User: The target is a DUF4376 domain-containing protein from Neptunomonas japonica.

Target sequence: MKTLLHNSPPEILALRKKAHRDSEVSKILVTTSTGKVFDGDEKSQDRMARVVAVGEAGMTTQWKMADNSTQTATWEEIKEALLLAGQAQTNVWVA

Starting antibody Fv: VH: QVQLVQSGAEVKKPGSSVKVSCKASGGNFNTILIIWVRQAPGQGLEWMGRIGPLLGITNYAQKFQGRVTITADKSTTTAYMELSSLRSEDTAVYYCAREDQLIPDIGAEDWGQGTLVTVSS VL: DIQMTQSPSTLSASVGDRVTITCRASQSISDALAWYQQKPGKAPKLLIYKADNLLSGVPSRFSGSGSGTEFTLTISSLQPDDFATYYCQQIYSDPPTFGQGTKLEIK

All structures here, and all reported gains, losses and neutral effects, are computed estimates rather than measurements.

Numbering each chain sequentially, what do H:N28K, H:G52D, H:L54I and H:I57L do to the starting template?

Model: H:N28 grazes target Q87, H:G52's backbone hydrogen-bonds to target S33, H:L54 rests on target L83 and L84, and H:I57 on S33. The mutant ranks far worse, with no reliable pose. Aspartate may crowd the space glycine leaves, though no substitution is isolated.

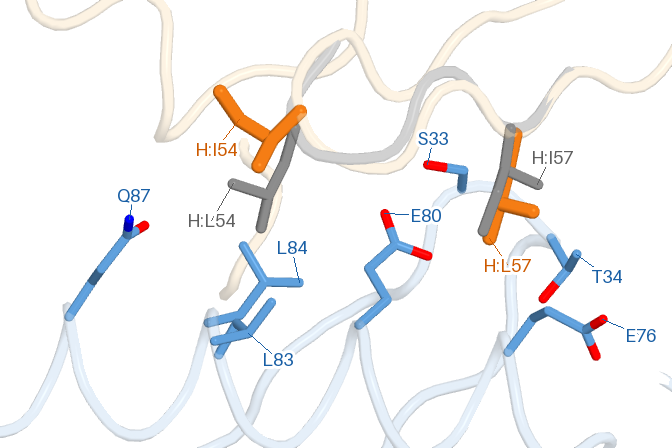
H:I57L and H:L54I overlaid on the template's pose near target S33, L83 and L84, with old side chains gray, new ones orange and target residues blue. Throughout, dashed lines are the polar contacts of just the one model drawn; the text counts only contacts that most of the models share.

User: What about H:T31S, H:I57T, H:E99A and L:D31N?

Model: H:T31 lies against target L84 and Q87, and H:I57 against S33; the others make no lasting contact. The modelled interaction gets much weaker, and placement becomes uncertain. Trimming both contacting side chains plausibly costs packing.

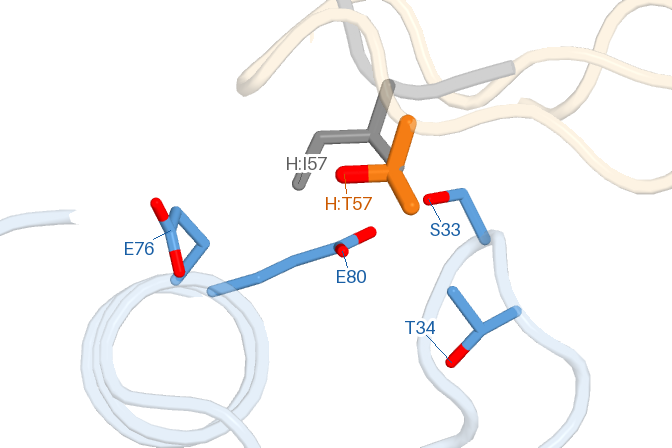
H:I57T near target S33, T34, E76 and E80.

User: And H:T31G, H:R50V, H:I51V and H:I103E?

Model: H:T31 meets target L84 and Q87, H:R50 hydrogen-bonds to the backbone of target S33 and T34, and H:I51 and H:I103 brush target S33 and L29, respectively. This set is predicted to be very harmful. No dependable pose emerges, perhaps partly because valine cannot supply arginine's hydrogen bonds.

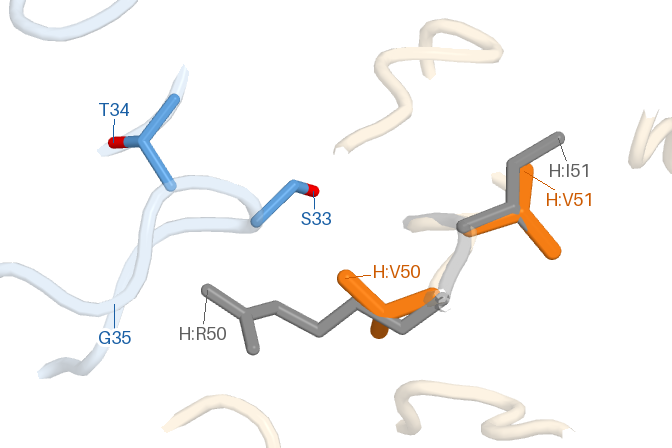
H:R50V and H:I51V overlaid on the template's pose near target S33, T34 and G35.

User: How do H:I57Y and H:D105S fare?

Model: H:I57 sits on target S33, while H:D105 skims target V37. The pair ranks worse. Tyrosine lies against target E76 and E80, serine grazes target T31, and H:L55 gains target L83, but H:G52 loses its hydrogen bond to S33. The bulky ring may shift CDR-H2 away from that target loop.

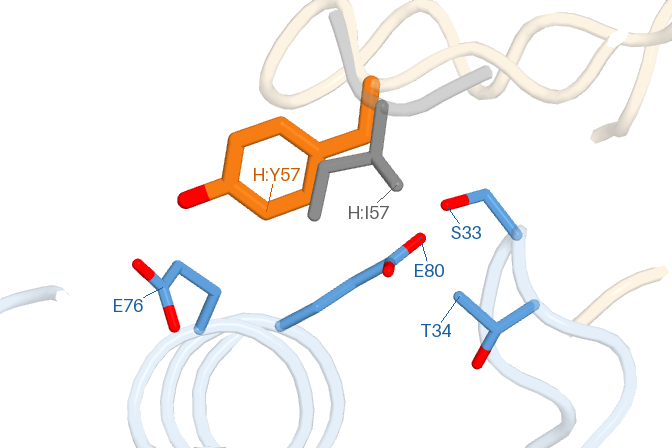
H:I57Y near target S33, E76 and E80.

User: Next, H:L33F, H:I57M, H:I103T and L:D94S?

Model: H:L33 and H:I57 both press on target S33; H:I103 lightly touches target L29, and L:D94 target T34. By the model, this mutant is far less likely to bind. Its position is unresolved, but phenylalanine and methionine could fit poorly around the small serine.

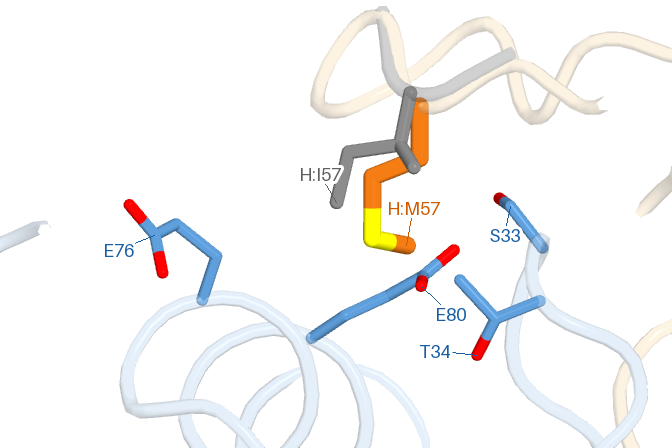
H:I57M overlaid on the template's pose near target S33 and E80.

User: What happens with H:I57P, H:N59V, H:Q101R and H:L102H?

Model: H:I57 contacts target S33, which H:N59 grazes. H:Q101 hydrogen-bonds to target E80 and the target T31 backbone, and rests on L84; H:L102 covers target L84 and A88. These substitutions are expected to hurt badly. With no trustworthy pose, I can only suspect that arginine disturbs the hydrogen bonds or histidine suits the nonpolar patch poorly.

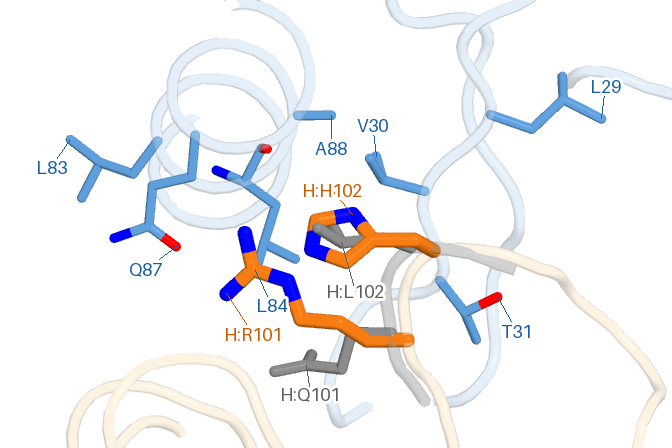
H:Q101R and H:L102H overlaid on the template's pose near target T31, L84 and A88.

User: Consider H:L33I, H:I57N, H:L102G and H:D105Q.

Model: H:L33 and H:I57 flank target S33, H:L102 meets target L84 and A88, and H:D105 brushes target V37. The ranking is far worse, and the model cannot settle on a pose. Glycine and asparagine remove hydrophobic surface, a possible cause.

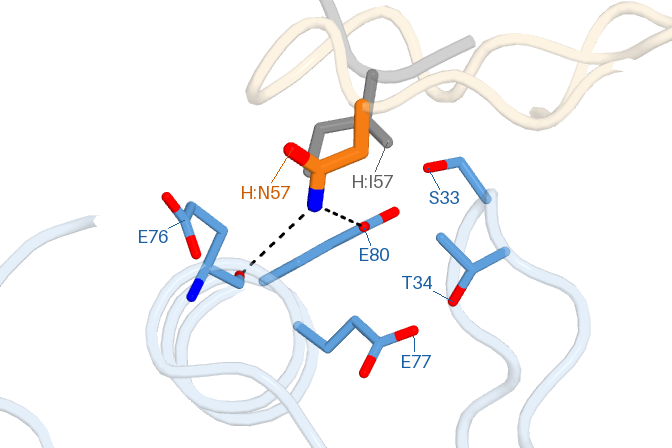
H:I57N near target S33, T34 and E80.

User: What about H:L102V with L:D94N?

Model: H:L102 lies on target L84 and A88, while L:D94 just reaches target T34. The modelled interaction weakens sharply, leaving no clear arrangement. Valine is still hydrophobic, so leucine's reach and shape may matter, although the light-chain substitution could also be responsible.

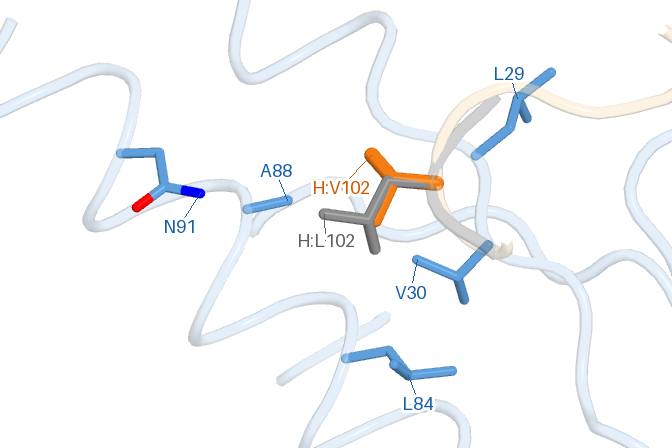
H:L102V near target L29, L84 and A88.

User: And H:I57E with L:D94G?

Model: H:I57 rests against target S33, and L:D94 skims target T34. Together they are predicted to be strongly harmful. The pose is uncertain, but glutamate would bring negative charge near target E76 and E80, which may repel it.

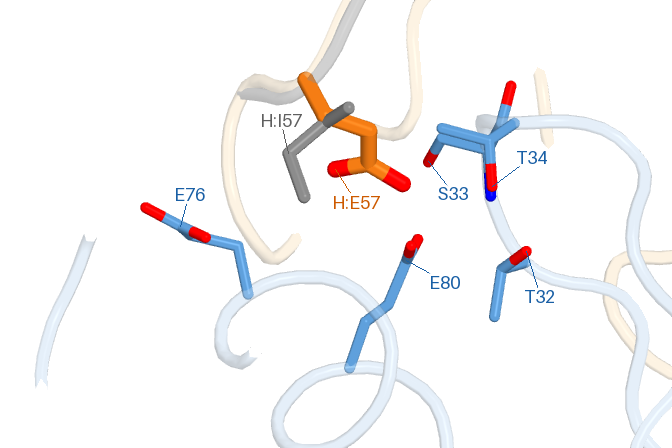
H:I57E overlaid on the template's pose near target S33, E76 and E80.

User: How about H:T31S, H:G52E, H:L102W and H:P104A?

Model: H:T31 touches target L84 and Q87, H:G52 bonds to target S33, H:L102 covers L84 and A88, and H:P104 meets target L29 and V37. Binding becomes much less likely, by the model, and no convincing pose remains. Glutamate and tryptophan may be too large, while alanine gives up proline's rigidity.

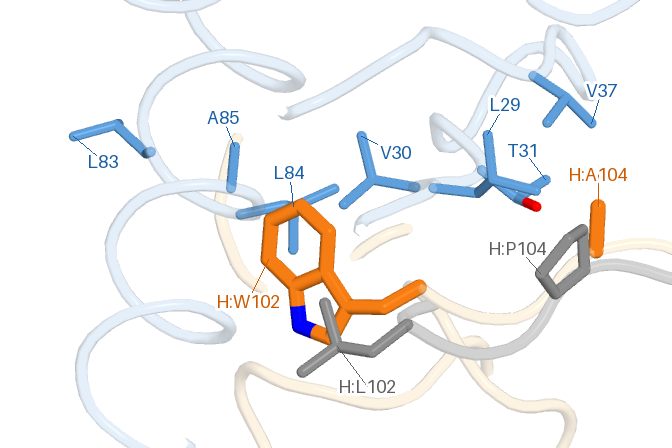
H:L102W and H:P104A overlaid on the template's pose near target L29, V37 and L84.

User: What do H:N59S and H:G107S do?

Model: H:N59 only brushes target S33, and H:G107 has no stable contact. This mutant ranks better and becomes the template. H:S59 hydrogen-bonds to the S33 backbone, while H:S107 still makes no steady contact. The short hydroxyl side chain seems well placed for that loop, though H:G107S could contribute indirectly.

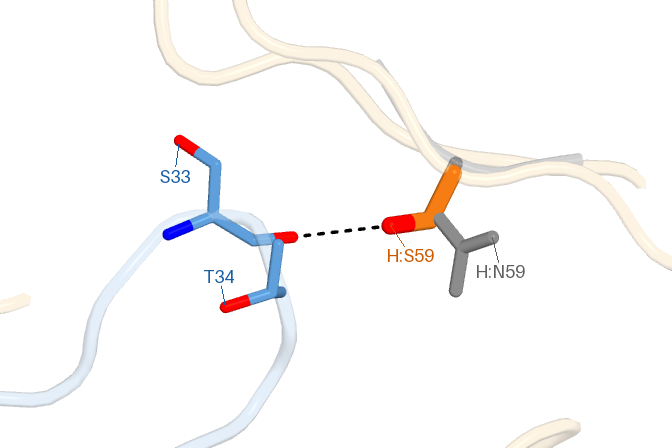
H:N59S near target S33 and T34.

User: On that template, what about H:N30L and H:I57Y?

Model: H:N30 grazes target L84, and H:I57 now touches target S33, E76 and E80. The pair is expected to hurt greatly and yields no reliable pose. Both mutants with this tyrosine lose ground, suggesting a poor fit, but each carries another substitution.

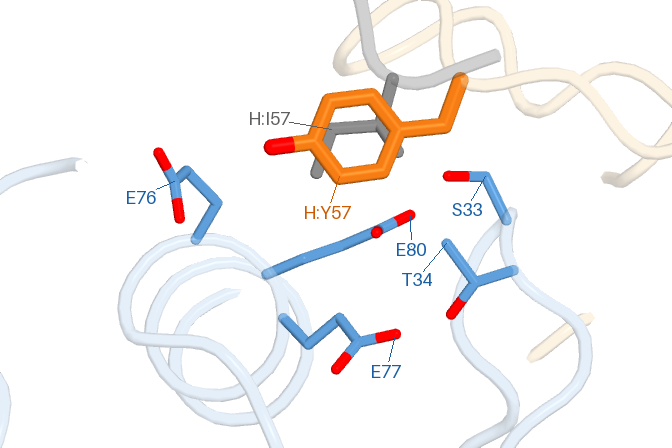
H:I57Y near target S33, E76 and E80.

User: And H:G52N with H:L54F?

Model: H:G52's backbone bonds to target S33, and H:L54 nestles against target L83 and L84. The modelled interaction is far weaker, with the antibody's placement in doubt. Both substitutions add bulk where CDR-H2 probably has little room.

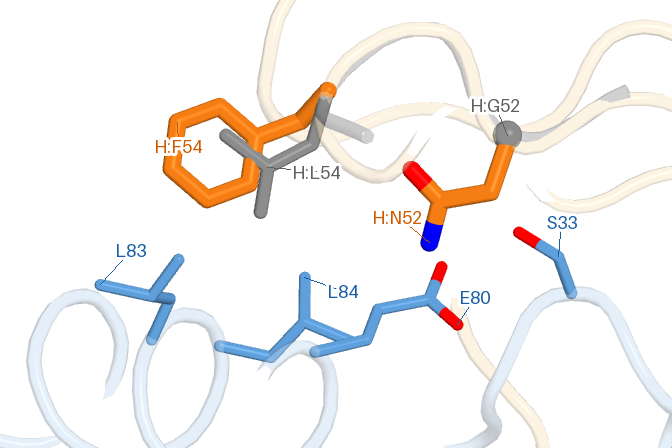
H:L54F and H:G52N overlaid on the template's pose near target S33, L83 and L84.

User: What about H:T58A, H:E99Q, H:D105G and L:I91N?

Model: None of these residues touches the target steadily in the template. The combination is predicted to be helpful and becomes the new template. Only H:Q99 reaches the target, grazing its T31, while H:G52 loses its S33 hydrogen bond and H:I57 its contact with target E80. These contacts do not explain the gain. Removing negative charge might help near an acidic surface, but earlier mutants neutralizing H:E99 or H:D105 alongside other substitutions rank worse.

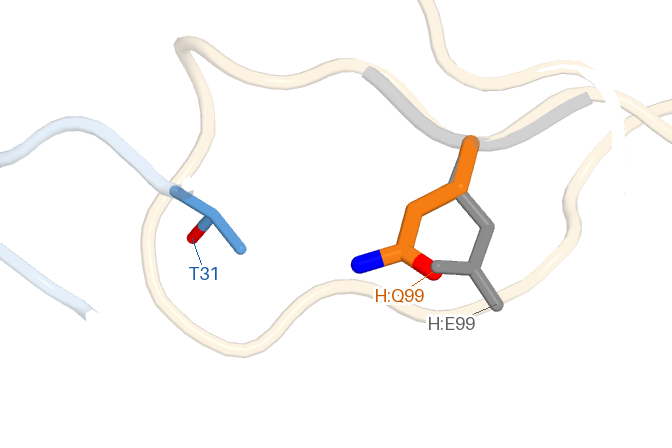
H:E99Q near target T31.

User: How do H:T31F, H:R50Q, H:G52R and H:I57G compare?

Model: H:T31 meets target L84 and Q87. H:R50 lies on target S33 and bonds to the S33 and T34 backbone, H:G52 skims S33 and E80, and H:I57 rests on S33. The mutant ranks far worse, without a credible pose. Reshaping so much around S33 probably spoils the fit.

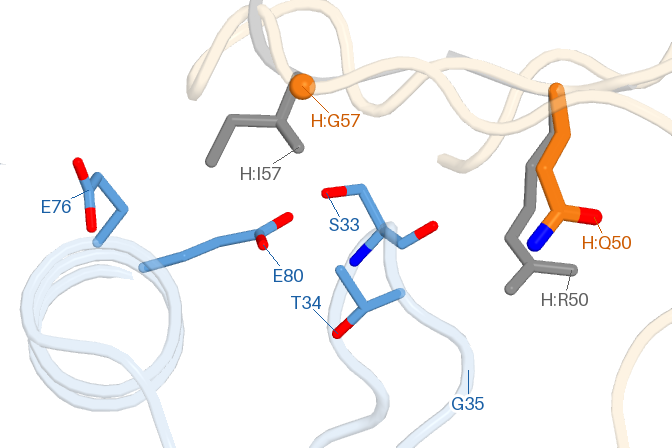
H:R50Q and H:I57G overlaid on the template's pose near target S33 and T34.

User: And H:R50I, H:I51L, H:Q101R and L:D94K?

Model: H:R50 bonds to the target S33 and T34 backbone, and H:Q101 to target T31 and E80 while touching L84. L:D94 brushes T34; H:I51 has no persistent contact. By the model, binding is far less likely, and the pose is unresolved. Replacing both hydrogen-bonding residues may be the cause, even though arginine's charge could complement E80.

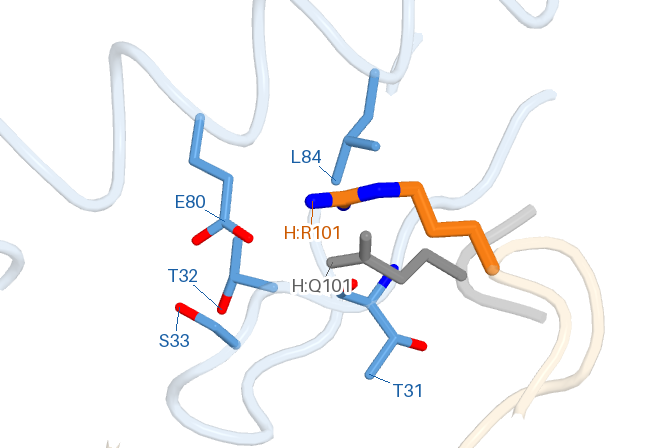
H:Q101R overlaid on the template's pose near target T31, E80 and L84.

User: Which design is best overall?

Model: The template carrying H:T58A, H:N59S, H:E99Q, H:D105G, H:G107S and L:I91N. It ranks far better than the start, with a confidently predicted interface.

Final sequence: VH: QVQLVQSGAEVKKPGSSVKVSCKASGGNFNTILIIWVRQAPGQGLEWMGRIGPLLGIASYAQKFQGRVTITADKSTTTAYMELSSLRSEDTAVYYCARQDQLIPGISAEDWGQGTLVTVSS VL: DIQMTQSPSTLSASVGDRVTITCRASQSISDALAWYQQKPGKAPKLLIYKADNLLSGVPSRFSGSGSGTEFTLTISSLQPDDFATYYCQQNYSDPPTFGQGTKLEIK

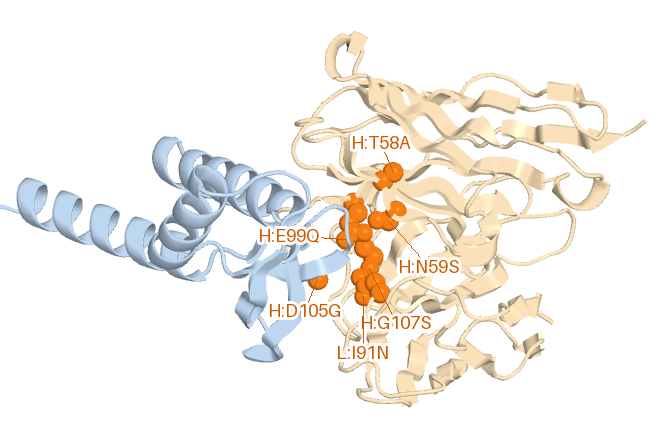
The whole final complex, with the target pale blue, the binder pale orange and side chains differing from the start as orange spheres.

User: What does this target want from a binder?

Model: The predictions favor a heavy chain that grips the target's S33 loop and the neighboring helix. At the loop, they favor hydrogen-bond donors for the backbone, H:R50 and H:S59, with aliphatic H:L33 and H:I57 around the serine and a glycine at H:52.

On the helix, they favor leucines: H:L54 on target L83 and L84, H:L55 on K79 and E80, and H:L102 on L84 and A88, with compact H:T31 against L84 and Q87. Neutral, polar H:Q101 links target E80 to the backbone of target T31, and H:P104 covers target L29.

The predictions argue against adding bulk at H:G52, resizing H:L102, or replacing H:R50, H:I57 or H:Q101. Substitutions always come in groups, so these preferences are inferences, but both predicted gains keep the main contacting side chains and change only positions with little or no prior contact.